# Reading the interface of a minibinder against an FMN-binding protein

The starting design is a helical, 86-residue minibinder that lies across a pyridoxamine 5'-phosphate oxidase-related FMN-binding protein from the Terrabacteria group. All the structures and binding effects here come from computer prediction, with nothing measured at the bench.

Target sequence: MQEDRMALRRWLERHADRLYAYLTTVGRRTGRPHRIEIWFAVADGRVYLLSGGRDRSDWVRNIRANPQVTLELGGEVHTGKARVLQPDTAEDQLARRLLVEKYRRGGELDEWGRTSLPIVIEFEGVS

Starting binder: MSPRRERYREKIEAAFSGRPRKEIEGLAESKDPKIRKAAIQFLLAYQDSQQLVSSDDSDDEDDEEEIEEAFQQLMEKQENVEELLR

Predicted structure:
């Protein structure tokens, strides 16, 4: 419903300045939950992530096998679907920019932003 | 999780030896560009290492050399921070 989507957007906006979110993915062989701490950025009711290890990171490998994830942010937990962003699209470029600017430290993140693999989480709007 | 992955996870968590994580995160905002760079490189190496070893899929054993190399990079970045703070 539109109300649920507005509530999710408010949740993300309320906590957009936090340093970490906690992402849980489904283990690709075991089906068990696998929780990590991660840098994140918020835009347009979505969450963006970068993987410095690209496709070798366990959480990326898990997402490719099962896109269902949960994100804990600000003590609240919501289910979403994650997908790897297509190269050279506007959303790919947005994700890189958002993460580098949020965590910007005098240009020290530019290489990381250029070489990492970007992921988006879309939330289902049900709470 | 295999005993080897558990040992690496413990070592990676110990990478903040004697310094609160919040202190290192503050150094990543330092006005001194050498300190800022070293802290950021350490934090990125920590993230990479954690993301390699945090799986609890016990059947995935093919990355030991990569995990060891990631741990060595993390220790190098830790030493760079500590040298600047002496």
């Amino acid at each position: 419903m539109q109300e649920d989507r507005m509530a999710l957007r408010r949740w993300l906006e309320r906590h957009a300045d936090r340093l970490y979110a906690y992402l849980t993915t489904v283990g690709r062989r075991t089906g068990r939950p696998h929780r990590i701490e991660i840098w994140f950025a918020v835009a347009d009711g979505r969450v963006y992530l970068l993987s410095g290890g690209r496709d070798r990171s366990d959480w990326v490998r898990n997402i490719r096998a099962n896109p269902q994830v949960t994100l804990e942010l600000g003590g609240e937990v919501h289910t979403g679907k994650a997908r790897v962003l297509q190269p050279d699209t506007a959303e790919d470029q947005l994700a890189r920019r958002l993460l580098v600017e949020k965590y910007r430290r005098g240009g020290e993140l530019d290489e990381w932003g250029r070489t990492s693999l970007p992921i988006v989480i879309e939330f289902e709007g049900v709470s | 999780m295999s005993p080897r992955r558990e040992r690496y996870r413990e070592k990676i968590e110990a990478a903040f030896s004697g310094r609160p994580r919040k202190e290192i995160e503050g150094l990543a905002e330092s006005k001194d560009p050498k300190i800022r760079k070293a802290a950021i490189q350490f934090l990125l190496a920590y993230q990479d290492s954690q993301q390699l070893v945090s799986s609890d899929d016990s059947d995935d054993e093919d990355d030991e050399e990569e995990i060891e190399e990631a741990f060595q990079q993390l220790m190098e970045k830790q030493e760079n921070v500590e040298e600047l703070l002496r």

Binder helix 3 forms the middle of the interface, setting Ile40 and Leu44 against a largely hydrophobic target patch around Trp39, Leu109 and Trp112, and Gln51 against target Ile36 and Trp59. On one side, helix 2 meets target Tyr20, Glu37 and Arg105. On the other, an acidic loop and helix 4 face a target surface rich in arginines. Every swap below is in the binder, and each mutant is compared with its parent, the best design up to that point.

## Helix 3 and the loop that follows it

Incorporating Lys37Met and Asp63Glu is predicted to reduce affinity. Locally, little changes: the methionine still rests on target Glu108, and the glutamate keeps the salt bridge to target Arg61. Binder Ala28 and Arg36, however, lose their hydrogen bonds with target Arg105. That may be the cost, though it can't be assigned to either swap.

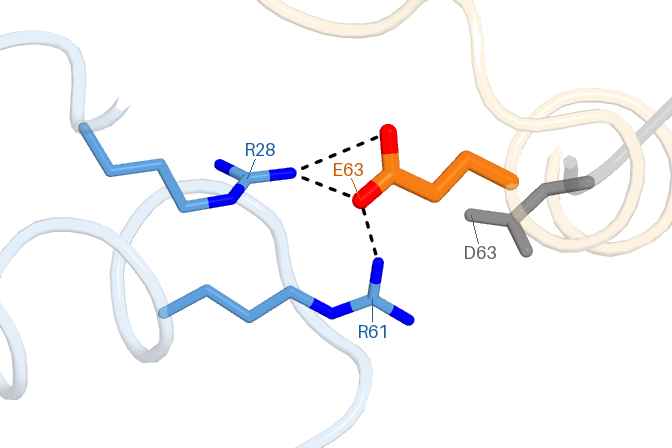
Asp63Glu near target Arg28 and Arg61, with the old side chain gray, the new one orange and target residues blue. Dashes in these pictures mark polar contacts in a single prediction; some don't hold up in repeat predictions, and the text doesn't count them.

It seems from the model that the Arg36His, Ile40Leu, Gln51Met and Ser54Lys mutant binds far less strongly than the parent. The binder shifts, and its Leu40 touches target Arg105 without reaching Glu108 or Leu109. Binder Met51 gives up target Ile36 and the hydrogen bond to Trp59 for a contact with Ile38, while binder Lys54 loses the backbone hydrogen bond to target His34. With damage this widespread, no single culprit stands out.

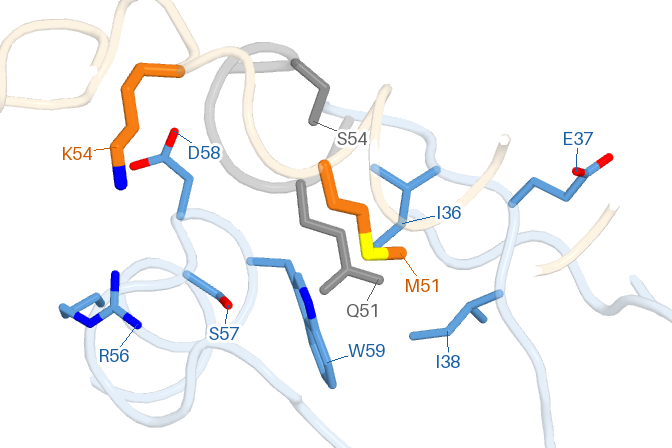
Gln51Met and Ser54Lys, with target Ile36, Ile38, Arg56, Asp58 and Trp59.

Flag on Val53Met, Ser58Pro and Asp62Glu: a predicted affinity gain, so all three enter the parent. The contacts don't explain it. Binder positions 53 and 58 have no stable partner before or after, Glu62 only grazes target Arg61, and binder Asp56 loses its salt bridge to target Arg32. Proline restricts the backbone and might help shape the loop, but that is a guess.

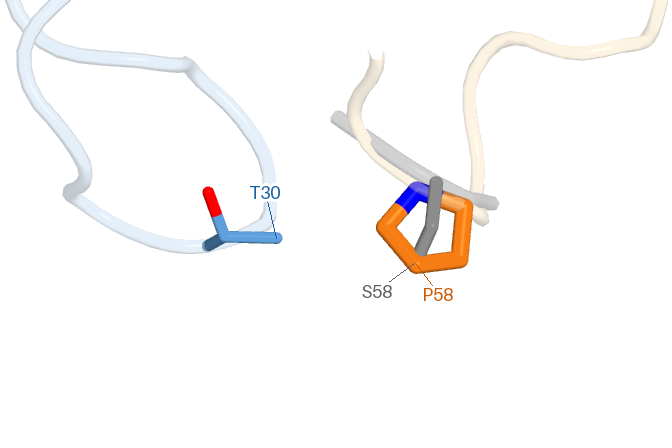
Ser58Pro beside target Thr30.

As a result of Gln51Gly, predicted affinity decreases. The glutamine lies against target Ile36 and Trp59 and hydrogen bonds to the latter, whereas glycine merely brushes target Asp58. This swap comes alone, so the loss traces to position 51. The missing side chain is the likely reason, perhaps along with glycine's poor helix propensity.

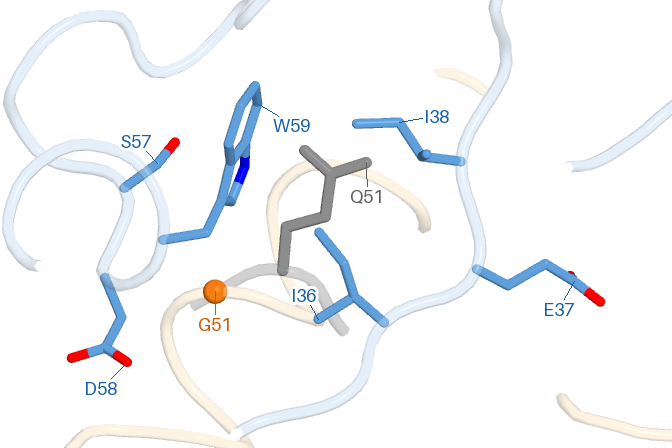
Gln51Gly among target Ile36, Glu37, Ile38, Asp58 and Trp59.

## The polar edges

Incorporating Lys37Ser and Asp62's replacement swap, Glu62Gln, is expected to leave affinity about the same, and the parent stays. Serine retains only a trace of the lysine's contact with target Glu108, and glutamine skims target Arg61 just as glutamate does. Neither binder charge looks essential here.

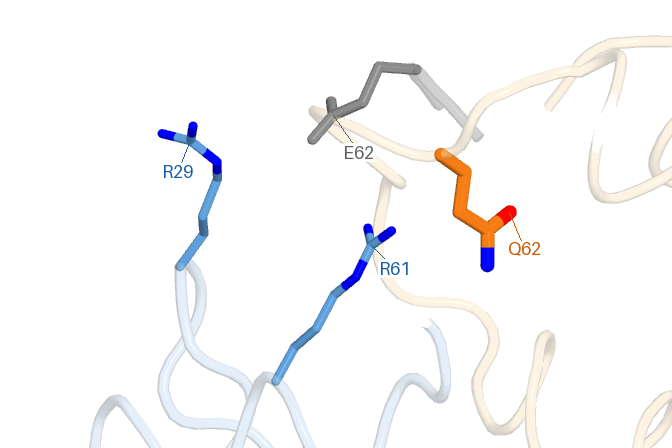
Glu62Gln near target Arg29 and Arg61.

The Glu25Met, Gln47Glu, Gln50Asn and Asp59Gln mutant seems, in prediction, to bind much more weakly than the parent. Methionine touches target Leu19 but cannot replace the hydrogen bond to Tyr20. Binder Glu47 loosens from target Trp39 and brings a negative charge near target Glu37. The shorter Asn50 loses the bond to that glutamate's backbone, and binder position 59 loses its backbone bond to target Arg29. These losses probably add up.

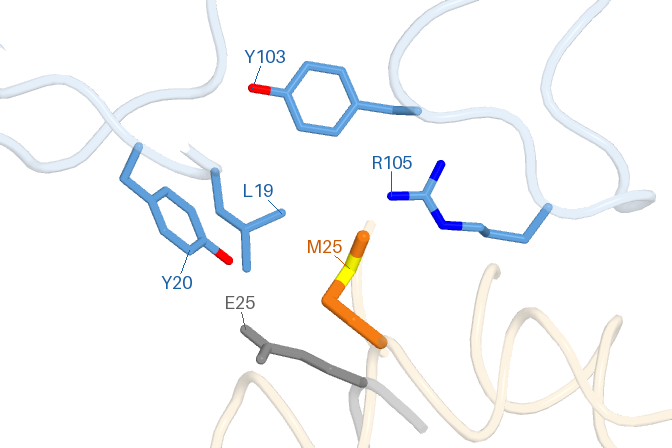
Glu25Met with target Leu19, Tyr20, Tyr103 and Arg105.

Flag on Arg36His with Asp57Glu: a predicted affinity loss. Both new residues look well connected. The histidine adds a hydrogen bond to the backbone of target Arg105, and the glutamate keeps target Thr30 and His34 while reaching the backbone of Arg29 and Thr30. Elsewhere, binder Arg21 slips off target Tyr20 and binder Leu44 off target Leu109, which may outweigh those additions.

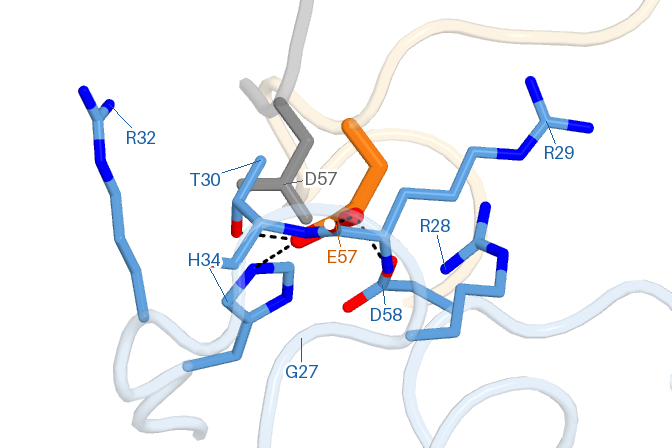
Asp57Glu beside target Gly27, Arg28, Arg29, Thr30 and His34.

## The tryptophan patch and its flanking helices

As a result of Ile40Tyr, modelled affinity falls. Isoleucine sits against target Arg105, Glu108 and Leu109. Of these, tyrosine keeps only Leu109, reaching instead to target Trp39, Tyr103 and Arg104 and hydrogen bonding to the Tyr103 backbone. Meanwhile binder Asp57 lets go of target Thr30, so accommodating the ring may disturb how the rest of the binder sits.

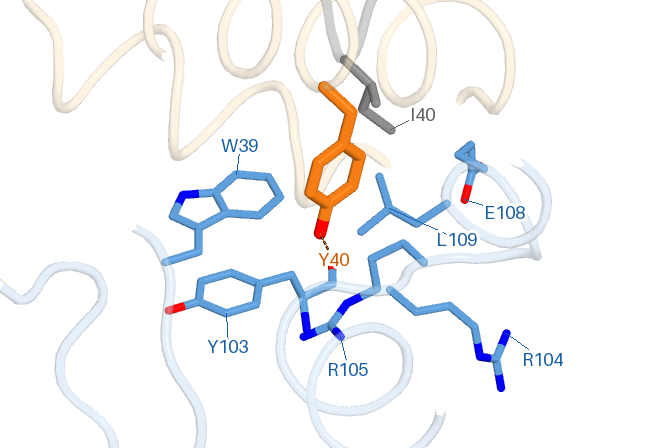
Ile40Tyr among target Trp39, Tyr103, Arg104, Arg105, Glu108 and Leu109.

Incorporating Glu62Ser is predicted to lower affinity. The faint contact with target Arg61 disappears, binder Gln47 leaves target Trp39, and binder Asp57 leaves target Thr30. Since glutamine is tolerated at position 62, charge is an unlikely explanation. A longer, more helix-friendly residue may support helix 4 better than serine does.

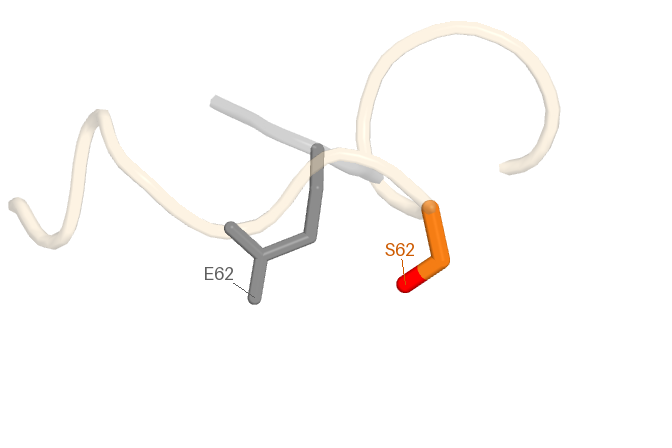
Glu62Ser with the old binder laid onto the new pose and no target residue near enough to draw.

It seems that the Lys37His, Leu44Trp, Gln50Lys and Asp60Trp mutant binds less strongly than the parent, as modelled. Histidine gains a hydrogen bond to the backbone of target Arg104, but lysine forfeits the one to the backbone of target Glu37. Binder Trp44 keeps target Trp39 and Trp112 while missing Leu109. Binder Trp60 relieves a like-charge approach to target Asp58, at the price of salt bridges to target Arg28 and Arg29. The added bulk apparently doesn't repay what is lost.

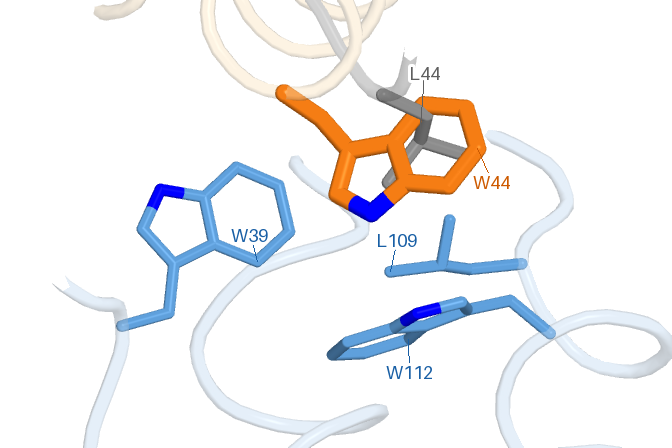
Leu44Trp against target Trp39, Leu109 and Trp112.

Flag on Asp48Ala and Glu66Phe: no real change in predicted affinity, and neither is kept. The aspartate hardly reaches target Gly52 and Gly53, so alanine has little to lose. Phenylalanine trades a salt bridge with target Arg56 for contact with both Arg56 and Gly53, possibly an even exchange.

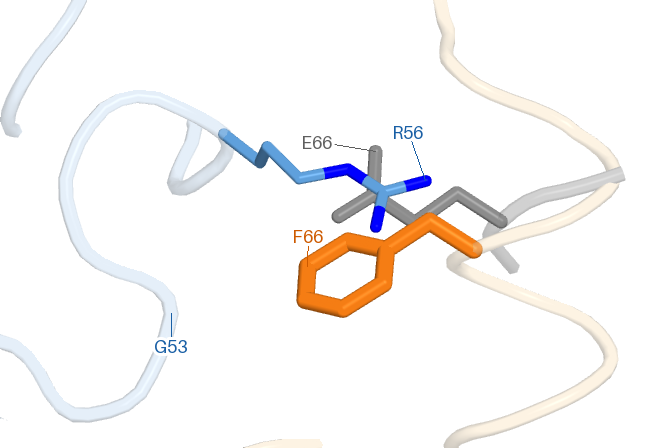
Glu66Phe next to target Gly53 and Arg56.

As a result of Arg21Met and Ser55Thr, computed affinity drops. Threonine leans on target His34 much as serine does. Methionine, though, loses both the arginine's contact with target Tyr20 and its salt bridge to target Glu37. That makes position 21 the likelier cause, although the pair doesn't isolate it.

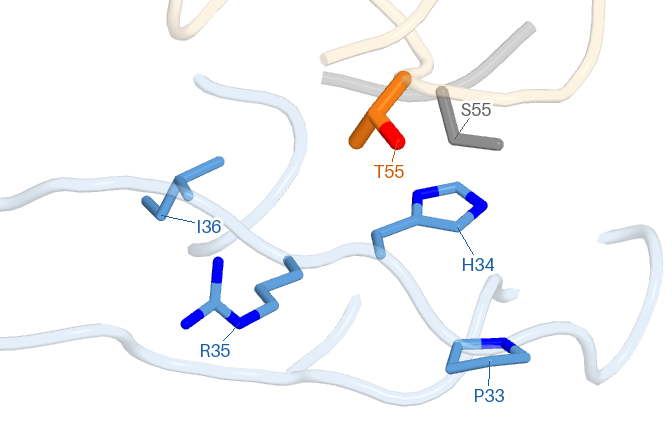
Ser55Thr alongside target Pro33, His34, Arg35 and Ile36.

Incorporating Arg21Lys, Ile40Thr, Leu44Met and Ala70Arg is predicted to boost affinity, and this mutant becomes the parent. Lysine preserves the contact with target Tyr20 and the salt bridge to Glu37. The smaller threonine touches only target Leu109, while flexible methionine covers target Trp39, Leu109 and Trp112, as leucine does. Arginine reaches the backbone of target Gly52 from a previously idle position. The whole binder also resettles, with its Gln41 now bonding to the backbone of target Glu108, so the credit belongs to the set.

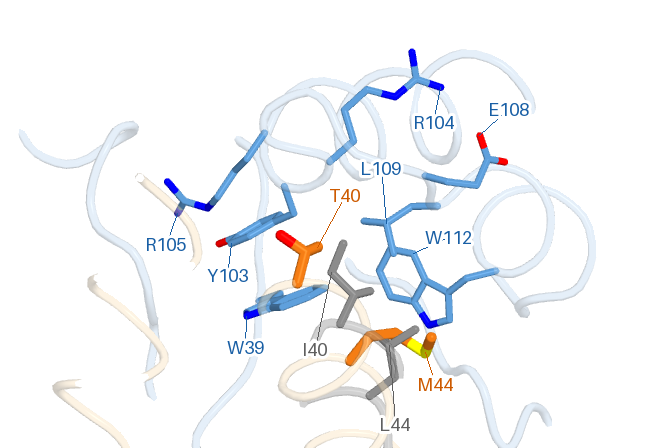
Ile40Thr and Leu44Met with target Trp39, Arg105, Glu108, Leu109 and Trp112.

It seems that the Met44Ala mutant has weaker predicted binding than its parent. Alanine still touches target Trp39 and Trp112 but falls short of Leu109. The tryptophan tried here also misses Leu109, which suggests that the patch prefers a medium-sized aliphatic side chain able to span it.

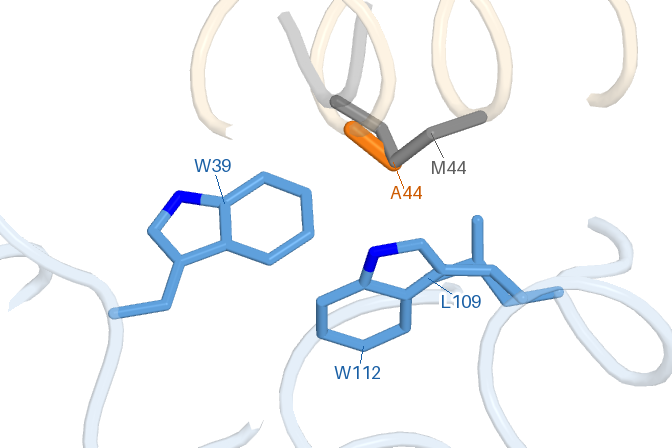
Met44Ala facing target Trp39, Leu109 and Trp112.

## The acidic loop and the end of helix 3

Flag on Ser55Gly with Asp57Glu: a predicted gain in affinity, and both are carried forward. Glycine gives up the serine's hydrogen bond to target His34. Binder position 57 leaves its salt bridges with target Arg28, Arg29 and Arg61 to hydrogen bond with His34, Thr30 and the backbone of Arg29 and Thr30. The same glutamate makes these bonds in the losing Arg36His mutant, so context matters. Glycine may let the loop settle around it, but the parent has changed too.

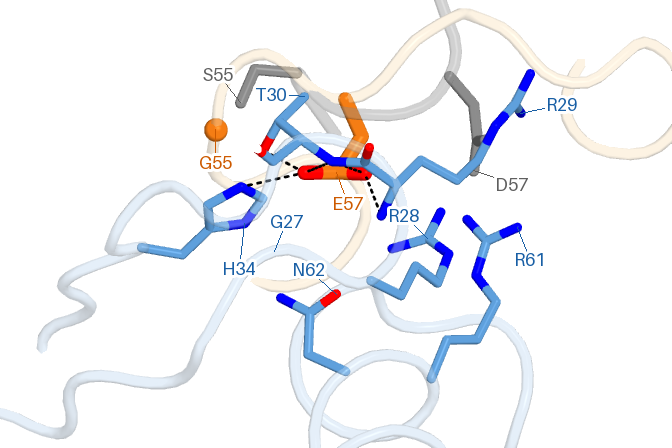
Asp57Glu and Ser55Gly near target Arg28, Arg29, Thr30, His34 and Arg61.

As a result of Gln41Tyr, Leu52Trp and Pro58Tyr, predicted affinity decreases sharply. Binder Tyr41 loses the hydrogen bond to the backbone of target Glu108. Tryptophan moves from target Arg56 to Gly53, and the main-chain hydrogen bond between binder position 52 and target Asp58 breaks. Binder Tyr58 leaves target Arg29 for new bonds to the backbone of Arg56 and Asp58, which evidently don't compensate.

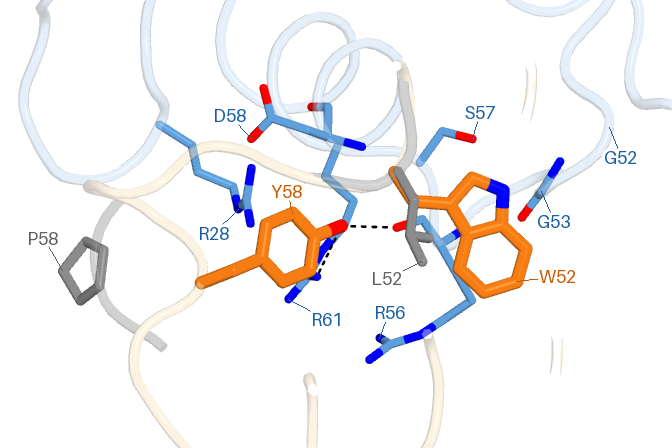
Leu52Trp and Pro58Tyr with target Gly53, Arg56, Ser57 and Asp58.

Incorporating Gln50Asp and Asp56Ser is expected to reduce affinity. Aspartate fails to hold the backbone of target Glu37, like asparagine and lysine before it, hinting that glutamine's reach and amide both matter. Serine gains a backbone hydrogen bond to target Asp58 but sacrifices the salt bridge to target Arg32. Either loss could be responsible.

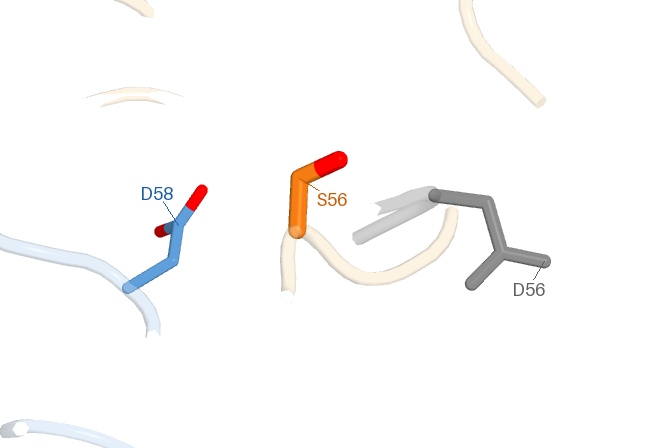
Asp56Ser near target Asp58, with the old binder laid onto the new pose.

It seems from the prediction that the Leu52Phe mutant binds more strongly than the parent, and the swap is kept. Phenylalanine retains the contact with target Arg56 and the main-chain bond to Asp58 while extending onto Ser57. Binder Asp63 also gains a salt bridge to target Arg56, as binder Glu66 stops resting against it. A phenyl ring plausibly fills space that suits tryptophan less well, though tryptophan is only tested alongside other swaps.

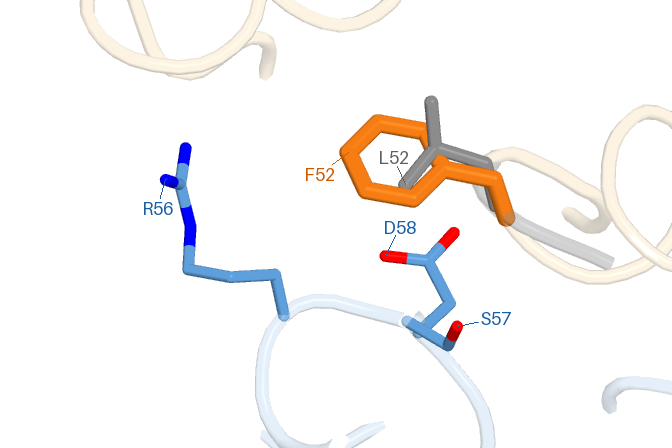
Leu52Phe against target Arg56, Ser57 and Asp58.

## The whole interface

The Leu52Phe mutant is the best design overall, with a confidently modelled interface and far better predicted binding than the start. It carries Arg21Lys, Ile40Thr, Leu44Met, Leu52Phe, Val53Met, Ser55Gly, Asp57Glu, Ser58Pro, Asp62Glu and Ala70Arg.

Final binder: MSPRRERYREKIEAAFSGRPKKEIEGLAESKDPKIRKAATQFLMAYQDSQQFMSGDEPDDEEDEEEIEERFQQLMEKQENVEELLR

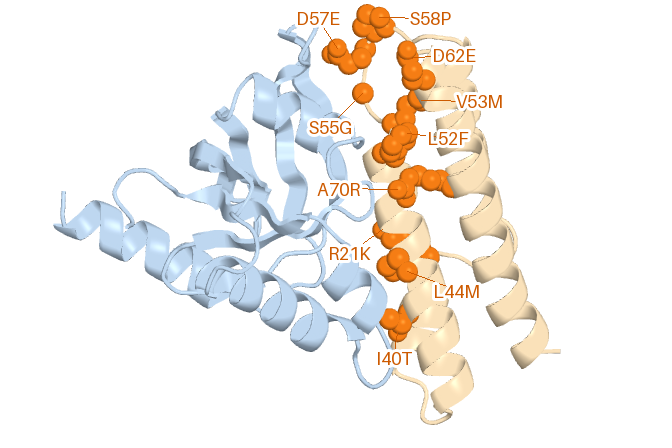
The final complex, with the target pale blue, the binder pale orange and side chains that differ from the start as orange spheres.

The predictions favor a binder anchored by helix 3, with side chains sized to their sites. That means methionine or leucine at position 44 over target Trp39, Leu109 and Trp112, a compact threonine or isoleucine at 40, and phenylalanine at 52 against target Arg56 and Ser57. Glutamines at 41, 50 and 51 supply hydrogen bonds to the target's backbone, and another at 47 lies on target Trp39. Within this helix, the evidence is cleanest at 40, 44, 51 and 52, where swaps are tested alone.

Around that core, the models favor a positive residue at binder position 21 for target Glu37, and glutamate at 25 for target Tyr20. The loop and helix 4 do well with acids at 56, 60 and 63 facing the target's arginines, and a long polar residue at 62. Binder Glu57 paired with Gly55, and Arg70 reaching the target backbone, are favored as parts of combinations.

The predictions argue against stripping the side chain from binder position 44 or 51, or placing tyrosine at 40 or serine at 62. With less certainty, they also disfavor tryptophan at 44 or 52, losing the charge at 21, and replacing Gln50. On this target a new local contact often comes with a lost one elsewhere, so judge each swap across the whole interface.